# Nanobody mutations against an ABM domain-containing protein

The target is an ABM domain-containing protein from Pseudomonadota.

Target sequence: MILRIWRARSIGAGVERYGRHFQDRVVPDLRGRPGFLGATLSRRSVGDATELMVETRWASLDAIRAFAGEAAEAAVVEPEAREVLIDYDERVAHYEIVTEADAAPRAE

Starting nanobody, numbered sequentially along the chain: QVQLQESGGGLVQAGGSLRLSCAASGSVTSNNAMGWYRQAPGKQREFVAISLALGTQYAGSVKGRFTISRDNAKNTVYLQMNSLEPEDTAVYYCNVSKNFEFYWGQGTQVTVSA

Predicted structure:
């Protein structure tokens, strides 16, 4: 299982506008793709900006290549994102998930 | 490194106009956001306008009065300020966002007299 990490920055209303773009276009486009397992949009404050992180989870690197193309590390950045973001990764990071732990053991 | 040089500030009567310019070093491209912030005495720095990779954004207080434009061949951003009000009095700072860093100019003073 692979994590795909993409970072960006926004100012002012850009955070809310990107959040709508994420919900209205990014997530629906991903849900139909083989091997897509889920996504999270997170944020933190950095000076006058808000840094955003999109984390997507995938079954395999091959599933990512089917989505992002042969150059899998290239970011897929829609025009709508480029209209609201002041900065973003042009290349993403991929991590193989080694271990996960829940807050409590599963019962039964 | 990015260096920024602002110009065009000055004293103007209310209702008047000014045009600010900011030239950036050659390492800046059209994909790097460039914009303007301002700081009045005793207040926090606030966003004014920004030119993004696609499109522009404005603070509500300046929308319709200020226009940002950009000449990518010269790595220069402009702020046309019309219908100036005394509340627009501030030091105006040029800003570039590159590699998840903000770079700031030295600022140019704009003073709007009643």

All structures and binding outcomes here are computational predictions, and none has been measured.

## A33F and K98E

The first candidate combines A33F in CDR1 with K98E in CDR3, and predicted binding is much weaker. Originally, binder Ala33 rests against target Ile86, and binder Lys98 grazes target Asp87. The mutant cannot be placed reliably. Crowding by the ring or repulsion between acids could be responsible, but neither mutation is isolated. The starting design remains the incumbent, the best design so far.

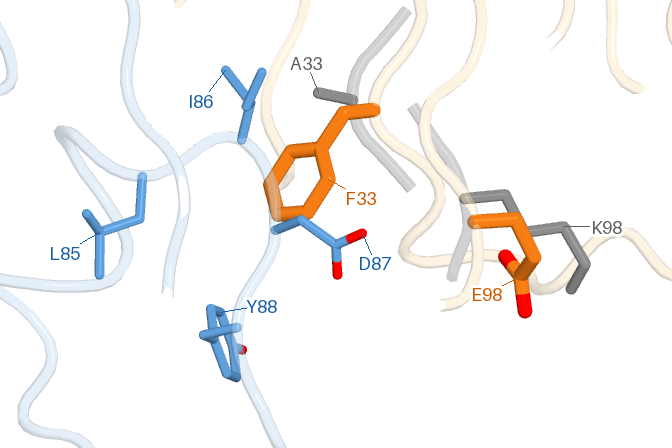
A33F and K98E near target Leu85, Ile86, Asp87 and Tyr88, with old side chains gray, new ones orange and target residues blue. In every panel, a dashed line is a polar contact in that particular model; the discussion ignores those that don't recur across predictions.

## S97A and N99K

Together, S97A and N99K in CDR3 are expected to hurt. Binder Ala97 still meets target Ile86 but lacks the hydroxyl that hydrogen-bonds to target Asp87. Binder residue 99 bonds to that aspartate through its backbone, which lysine preserves, so the missing hydroxyl is the likelier cause.

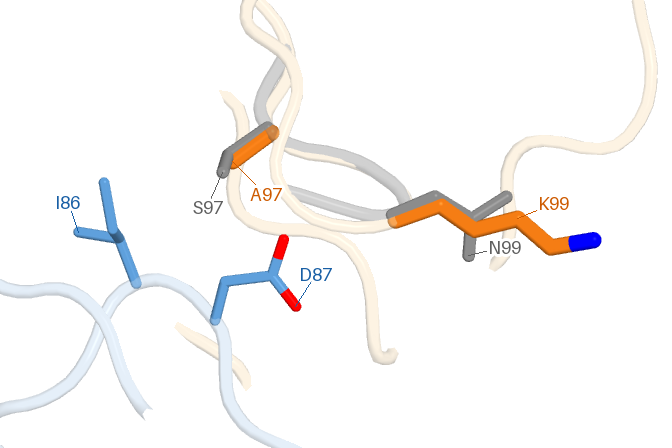
S97A and N99K beside target Ile86 and Asp87.

## A53L and F100W

With A53L in CDR2 and F100W in CDR3, the modelled interface deteriorates sharply. Binder Ala53 only skims target Arg82 and Tyr88, whereas binder Phe100 lies across target Arg7 to Arg9 and Asp87 to Asp89. Tryptophan may be too bulky there, but no dependable binding arrangement emerges, and the leucine could also contribute.

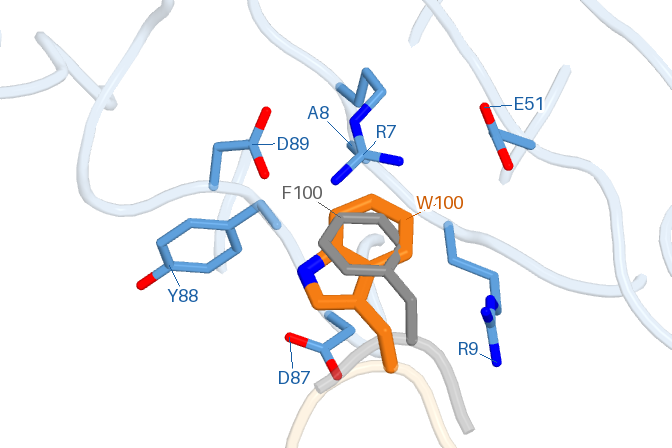
F100W among target Arg7, Arg9, Asp87, Tyr88 and Asp89.

## L54W

The CDR2 mutation L54W reduces predicted binding. Binder Leu54 nestles against Pro79, Arg82 and Glu83 on a target helix and makes a backbone-to-backbone hydrogen bond with the arginine. Tryptophan retains only the packing against target Arg82, suggesting that its large ring fits this surface less well.

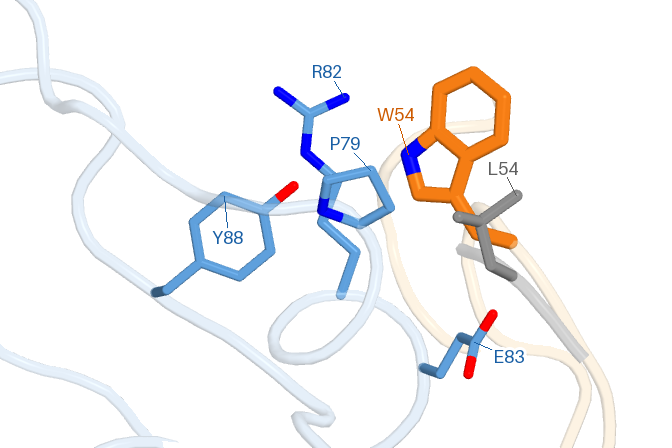
L54W near target Pro79, Arg82, Glu83 and Tyr88.

## A53E

The CDR2 mutation A53E improves predicted binding. Where alanine hardly reaches the target, binder Glu53 lies against target Arg82, forms a salt bridge with it and hydrogen-bonds to target Tyr88. Its length and negative charge appear to suit these partners. Binder Phe102 also gains contact with target Asp48. This candidate becomes the incumbent.

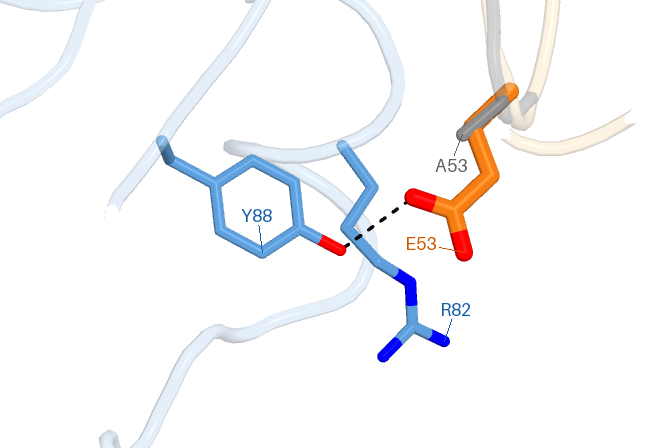
A53E beside target Arg82 and Tyr88.

## L52R and S97K

Pairing L52R in CDR2 with S97K in CDR3 is strongly disfavored by the calculation. In the incumbent, binder Leu52 touches target Val84 and Ile86, and binder Ser97 meets the same isoleucine while bonding to target Asp87. The candidate's placement is uncertain, but long, charged side chains plausibly suit this hydrophobic patch poorly.

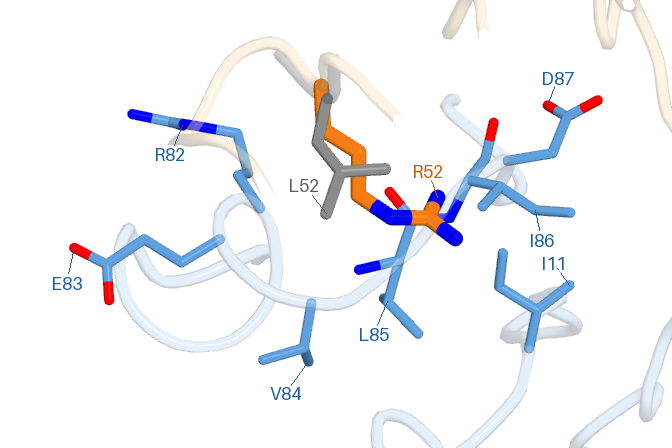
L52R, overlaid on the earlier design's pose, near target Ile11 and Arg82 to Asp87.

## K98R

K98R in CDR3 leaves predicted binding essentially unchanged. Both lysine and arginine make only glancing contact with target Asp87, so the swap preserves the charge and adds no evident interaction. The incumbent keeps Lys98.

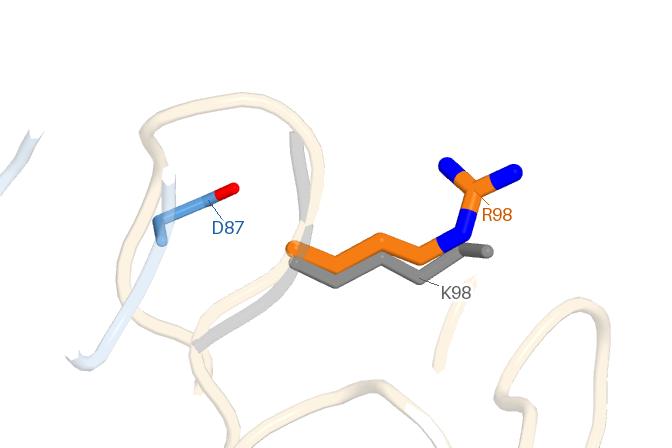
K98R beside target Asp87.

## A33V and K98L

Predicted binding is weaker with A33V and K98L. Binder Val33 meets target Ile86 as alanine does, and binder Leu98 stays marginal to target Asp87. The backbone of binder Glu101 even gains a hydrogen bond to target Arg9. These contacts do not explain the decline, and neither mutation is kept.

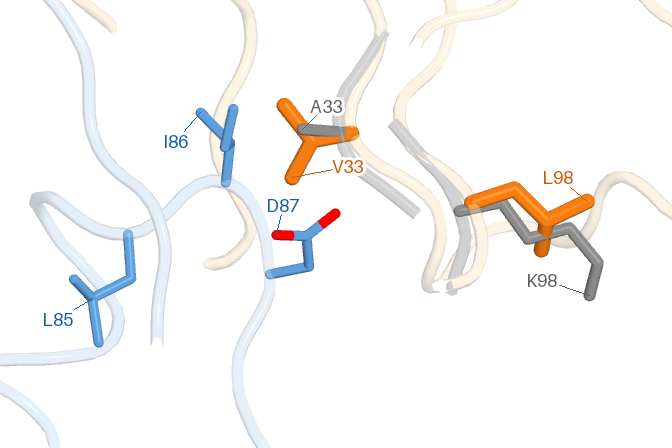
A33V and K98L near target Leu85, Ile86 and Asp87.

## E53D and S97T

The modelled interface deteriorates with E53D and S97T. Binder Asp53 keeps the salt bridge to target Arg82 and the hydrogen bond to target Tyr88. Binder Thr97 touches target Ile86 and Asp87 but no longer hydrogen-bonds to the latter. Elsewhere, target Asp48 loses its salt bridge with binder Arg45 and its contact with binder Phe102. These losses may explain the result, though they cannot be assigned to either mutation alone.

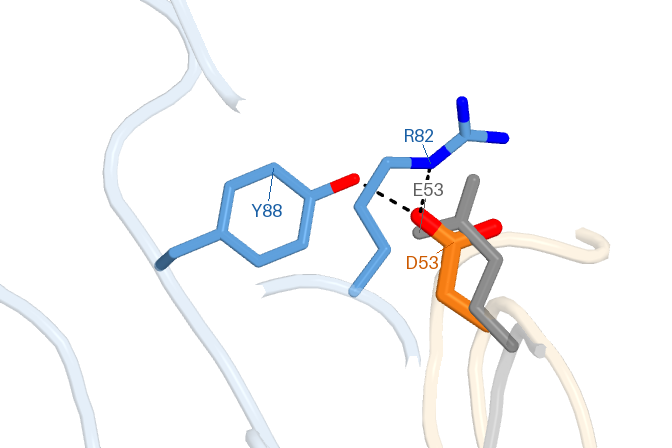
E53D beside target Arg82 and Tyr88.

## F100N

On its own, F100N makes predicted binding much weaker. Binder Phe100 spreads across the target strands carrying Arg9 and Asp87, with backbone hydrogen bonds to both residues. With asparagine, the complex cannot be modelled with confidence. A short, neutral amide probably cannot replace the surface that the ring supplies.

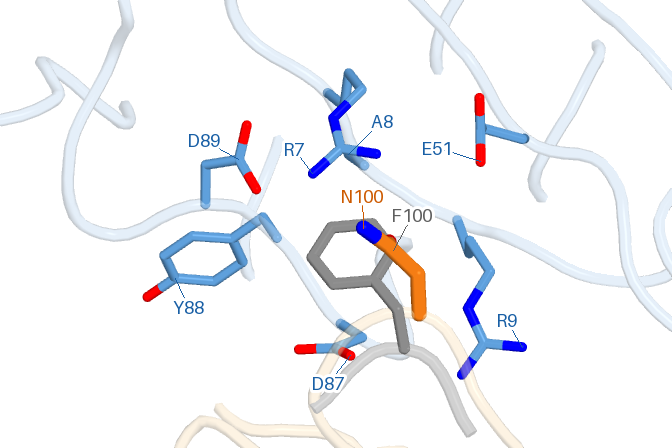
F100N among target Arg7, Arg9, Asp87, Tyr88 and Asp89.

## E53Q and L54H

The neighboring mutations E53Q and L54H are expected to hurt. Binder Gln53 still hydrogen-bonds to target Tyr88 but loses the packing and salt bridge with target Arg82. Binder His54 gives up target Pro79 and the backbone bond to target Arg82. Either change could loosen the hold of CDR2 on the helix.

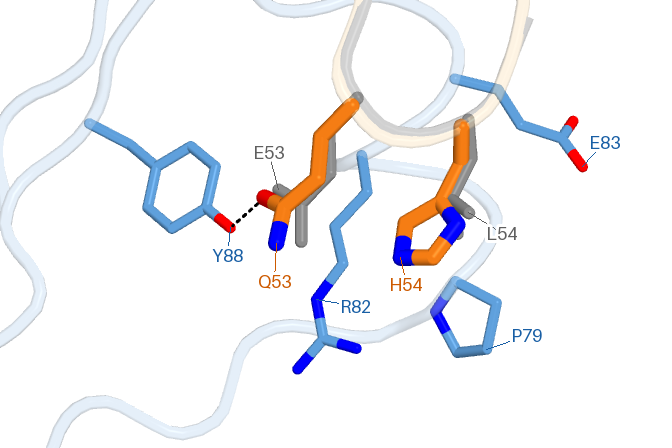
E53Q and L54H near target Pro79, Arg82, Glu83 and Tyr88.

## L52W and F100Q

The candidate carrying L52W and F100Q is strongly disfavored by the calculation. Binder Trp52 extends along target Glu83 to Ile86 and bonds to the target backbone. Binder Gln100 adds hydrogen bonds to target Arg7 and Asp89 but lacks the ring's packing against target Ala8 and Tyr88.

Contacts also shift elsewhere. Binder Tyr37 and Gln57 gain partners, while binder Arg45 loses its salt bridge, and binder Ile50 and Glu53 lose packing against target Ile11 and Arg82, respectively. The new interactions apparently fail to compensate.

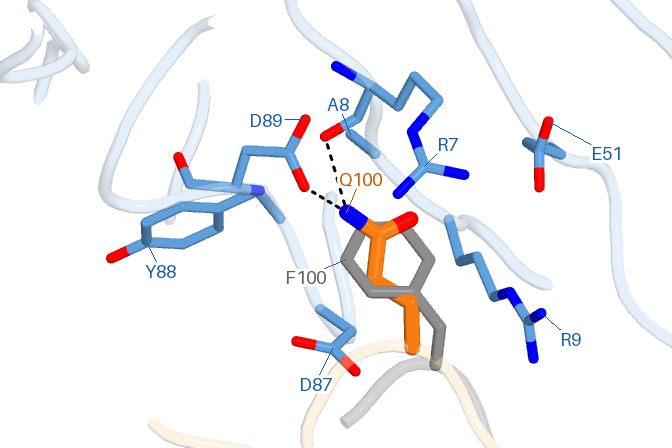
F100Q among target Arg7, Arg9, Asp87, Tyr88 and Asp89.

## Q57I and F100R

The candidate carrying Q57I in CDR2 and F100R in CDR3 is favored by the calculation. Binder Ile57 settles against target Gly14 and Val84, which glutamine only brushes. Binder Arg100 forms salt bridges with target Asp87 and Asp89 and retains contact with target Tyr88, although it brings positive charge close to target Arg9.

Binder Tyr37 and Leu52 gain contacts with target Asp48 and Leu85, respectively, while binder Ile50, Ser97 and Asn99 give up some of theirs. Closer hydrophobic packing, charge pairing or both may outweigh these costs. Both mutations pass into the new incumbent.

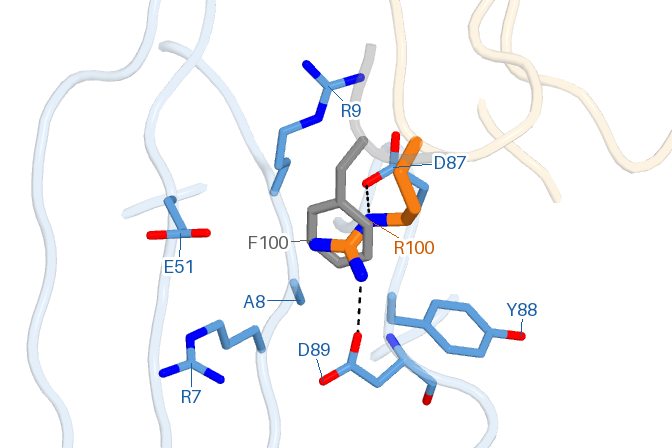
F100R among target Arg7, Arg9, Asp87, Tyr88 and Asp89.

## I50V and L52I

Predicted binding is greatly reduced by I50V and L52I in CDR2. Shortening binder Ile50 to valine nearly removes its contact with target Ile86. Binder Ile52 keeps leucine's contacts with target Val84 to Ile86 and adds target Glu83. This points toward lost packing at binder position 50, although that mutation is not tested alone.

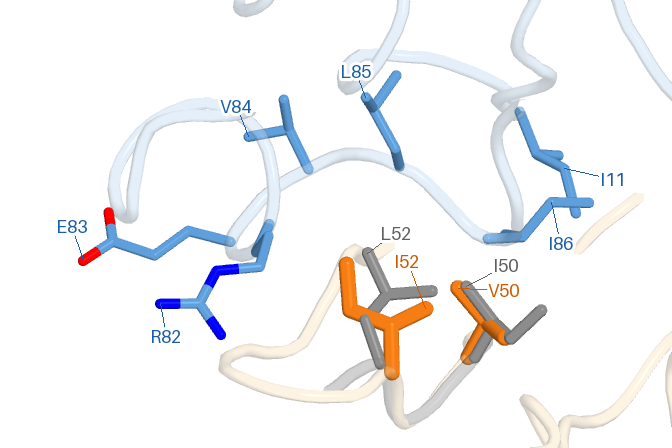
I50V and L52I near target Ile11 and Arg82 to Ile86.

## L52V and I57L

Predicted binding is stronger with L52V and I57L in CDR2. Binder Val52 retains target Val84 to Ile86 and adds target Glu83, while binder Leu57 keeps target Gly14 and Val84. Binder Thr56 loses a backbone hydrogen bond to target Arg17. The previous candidate's Ile52 reaches the same residues as valine, so contacts alone do not explain the gain. This candidate becomes the incumbent.

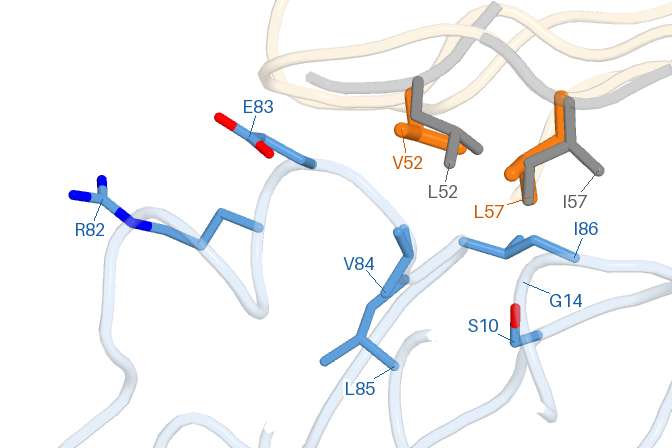
L52V and I57L near target Ser10, Gly14 and Arg82 to Ile86.

## E53G

E53G is expected to hurt considerably. Binder Gly53 keeps no persistent contact, giving up the packing and salt bridge with target Arg82 and the hydrogen bond to target Tyr88. This single mutation supports the importance of the glutamate side chain, though glycine may also make the loop more flexible.

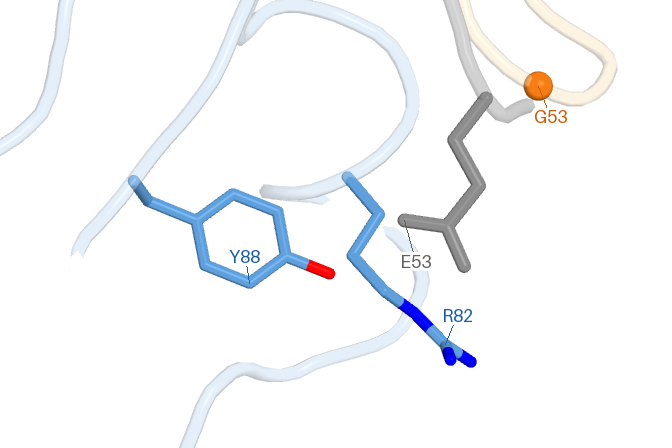
E53G beside target Arg82 and Tyr88.

## F102L

With F102L in CDR3, the modelled interface deteriorates badly. Binder Phe102 spans target Asp48, Ala49 and Ile86, whereas leucine merely grazes target Arg9 and Asp48. Binder Arg100 also loses contact with target Tyr88, although binder Tyr37 gains target Ile11. The broad ring seems to fill a space that leucine cannot.

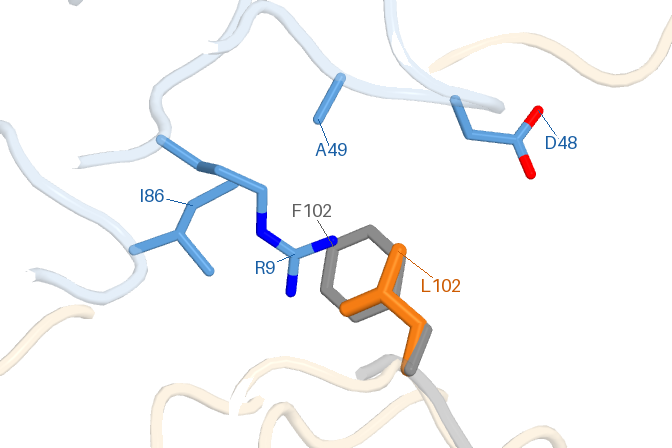
F102L near target Arg9, Asp48, Ala49 and Ile86.

## T56Y and E101D

Predicted binding stays about the same with T56Y in CDR2 and E101D in CDR3. Before and after, binder residue 56 only skirts target Arg17 and Glu83, and binder residue 101 hardly meets target Arg9. Binder Arg100 loses its backbone bond to target Arg9 and its contact with target Tyr88 without an evident net cost. The incumbent is retained.

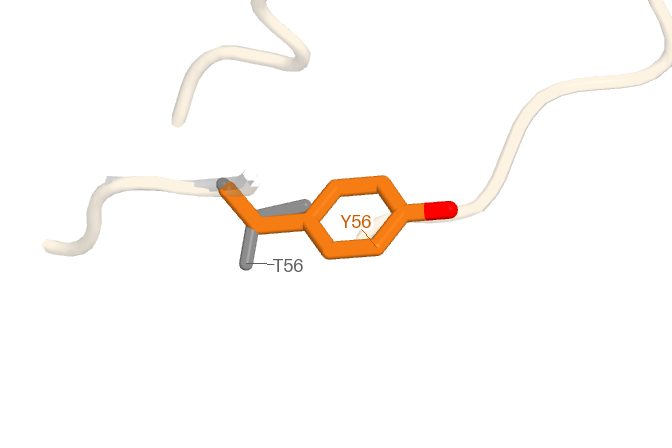
T56Y, with no target residue near enough to be drawn.

## E53Y and L54D

The combination of E53Y and L54D is disfavored by the calculation. Binder Tyr53 touches target Arg82 but loses the salt bridge and the hydrogen bond to target Tyr88. Binder Asp54 makes its own salt bridge to that arginine but gives up target Pro79, and binder Val52 loses target Val84. Moving the acid along the loop apparently does not make up for these losses.

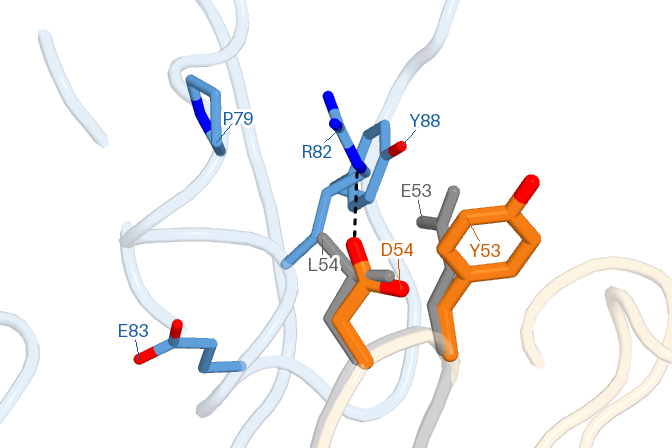
E53Y and L54D near target Pro79, Arg82, Glu83 and Tyr88.

## L52V, A53E, Q57L and F100R together

The best design overall differs from the start by L52V, A53E, Q57L and F100R. Its predicted binding is much stronger, and its interface is modelled with confidence.

Final sequence: QVQLQESGGGLVQAGGSLRLSCAASGSVTSNNAMGWYRQAPGKQREFVAISVELGTLYAGSVKGRFTISRDNAKNTVYLQMNSLEPEDTAVYYCNVSKNREFYWGQGTQVTVSA

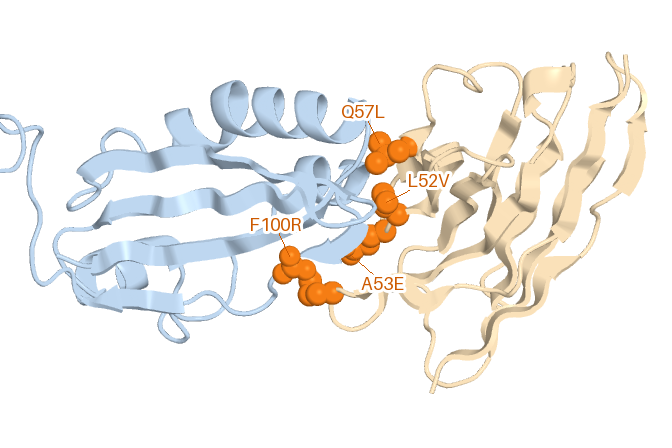
The whole final complex, with the target pale blue, the binder pale orange and the side chains that differ from the start as orange spheres.

## What this target wants from a binder

The predictions favor hydrophobic coverage of target Val84 to Ile86. Binder Ala33, Ile50, Val52 and Phe102 surround target Ile86, while binder Leu57 covers target Gly14 and Val84. The case for an aromatic ring at binder position 102 rests on an isolated mutation. The preferences for a small residue at 33, isoleucine at 50 and aliphatic side chains at 52 and 57 come from paired mutations and are less certain.

Around this patch, the calculation favors complementary charges and hydrogen bonds: binder Glu53 for target Arg82 and Tyr88, binder Ser97 for target Asp87, and binder Arg100 for target Asp87 and Asp89. Phenylalanine also serves at binder position 100. Binder Leu54 supplies a contact with target Pro79 that every tested replacement loses. In the binder framework, Tyr37, Arg45 and Trp104 engage target Asp48, and binder Phe47 meets target Ile11, though none of these is varied.

In the binder, the predictions argue against removing the acid at 53, putting a neutral amide at 100 or shrinking Phe102. More tentatively, they disfavor replacing Ser97, shortening Ile50 and placing bulky rings at 33, 52 or 54. The swaps to tyrosine at 56, arginine at 98 and aspartate at 101 lie at the edge of the interface and make little predicted difference.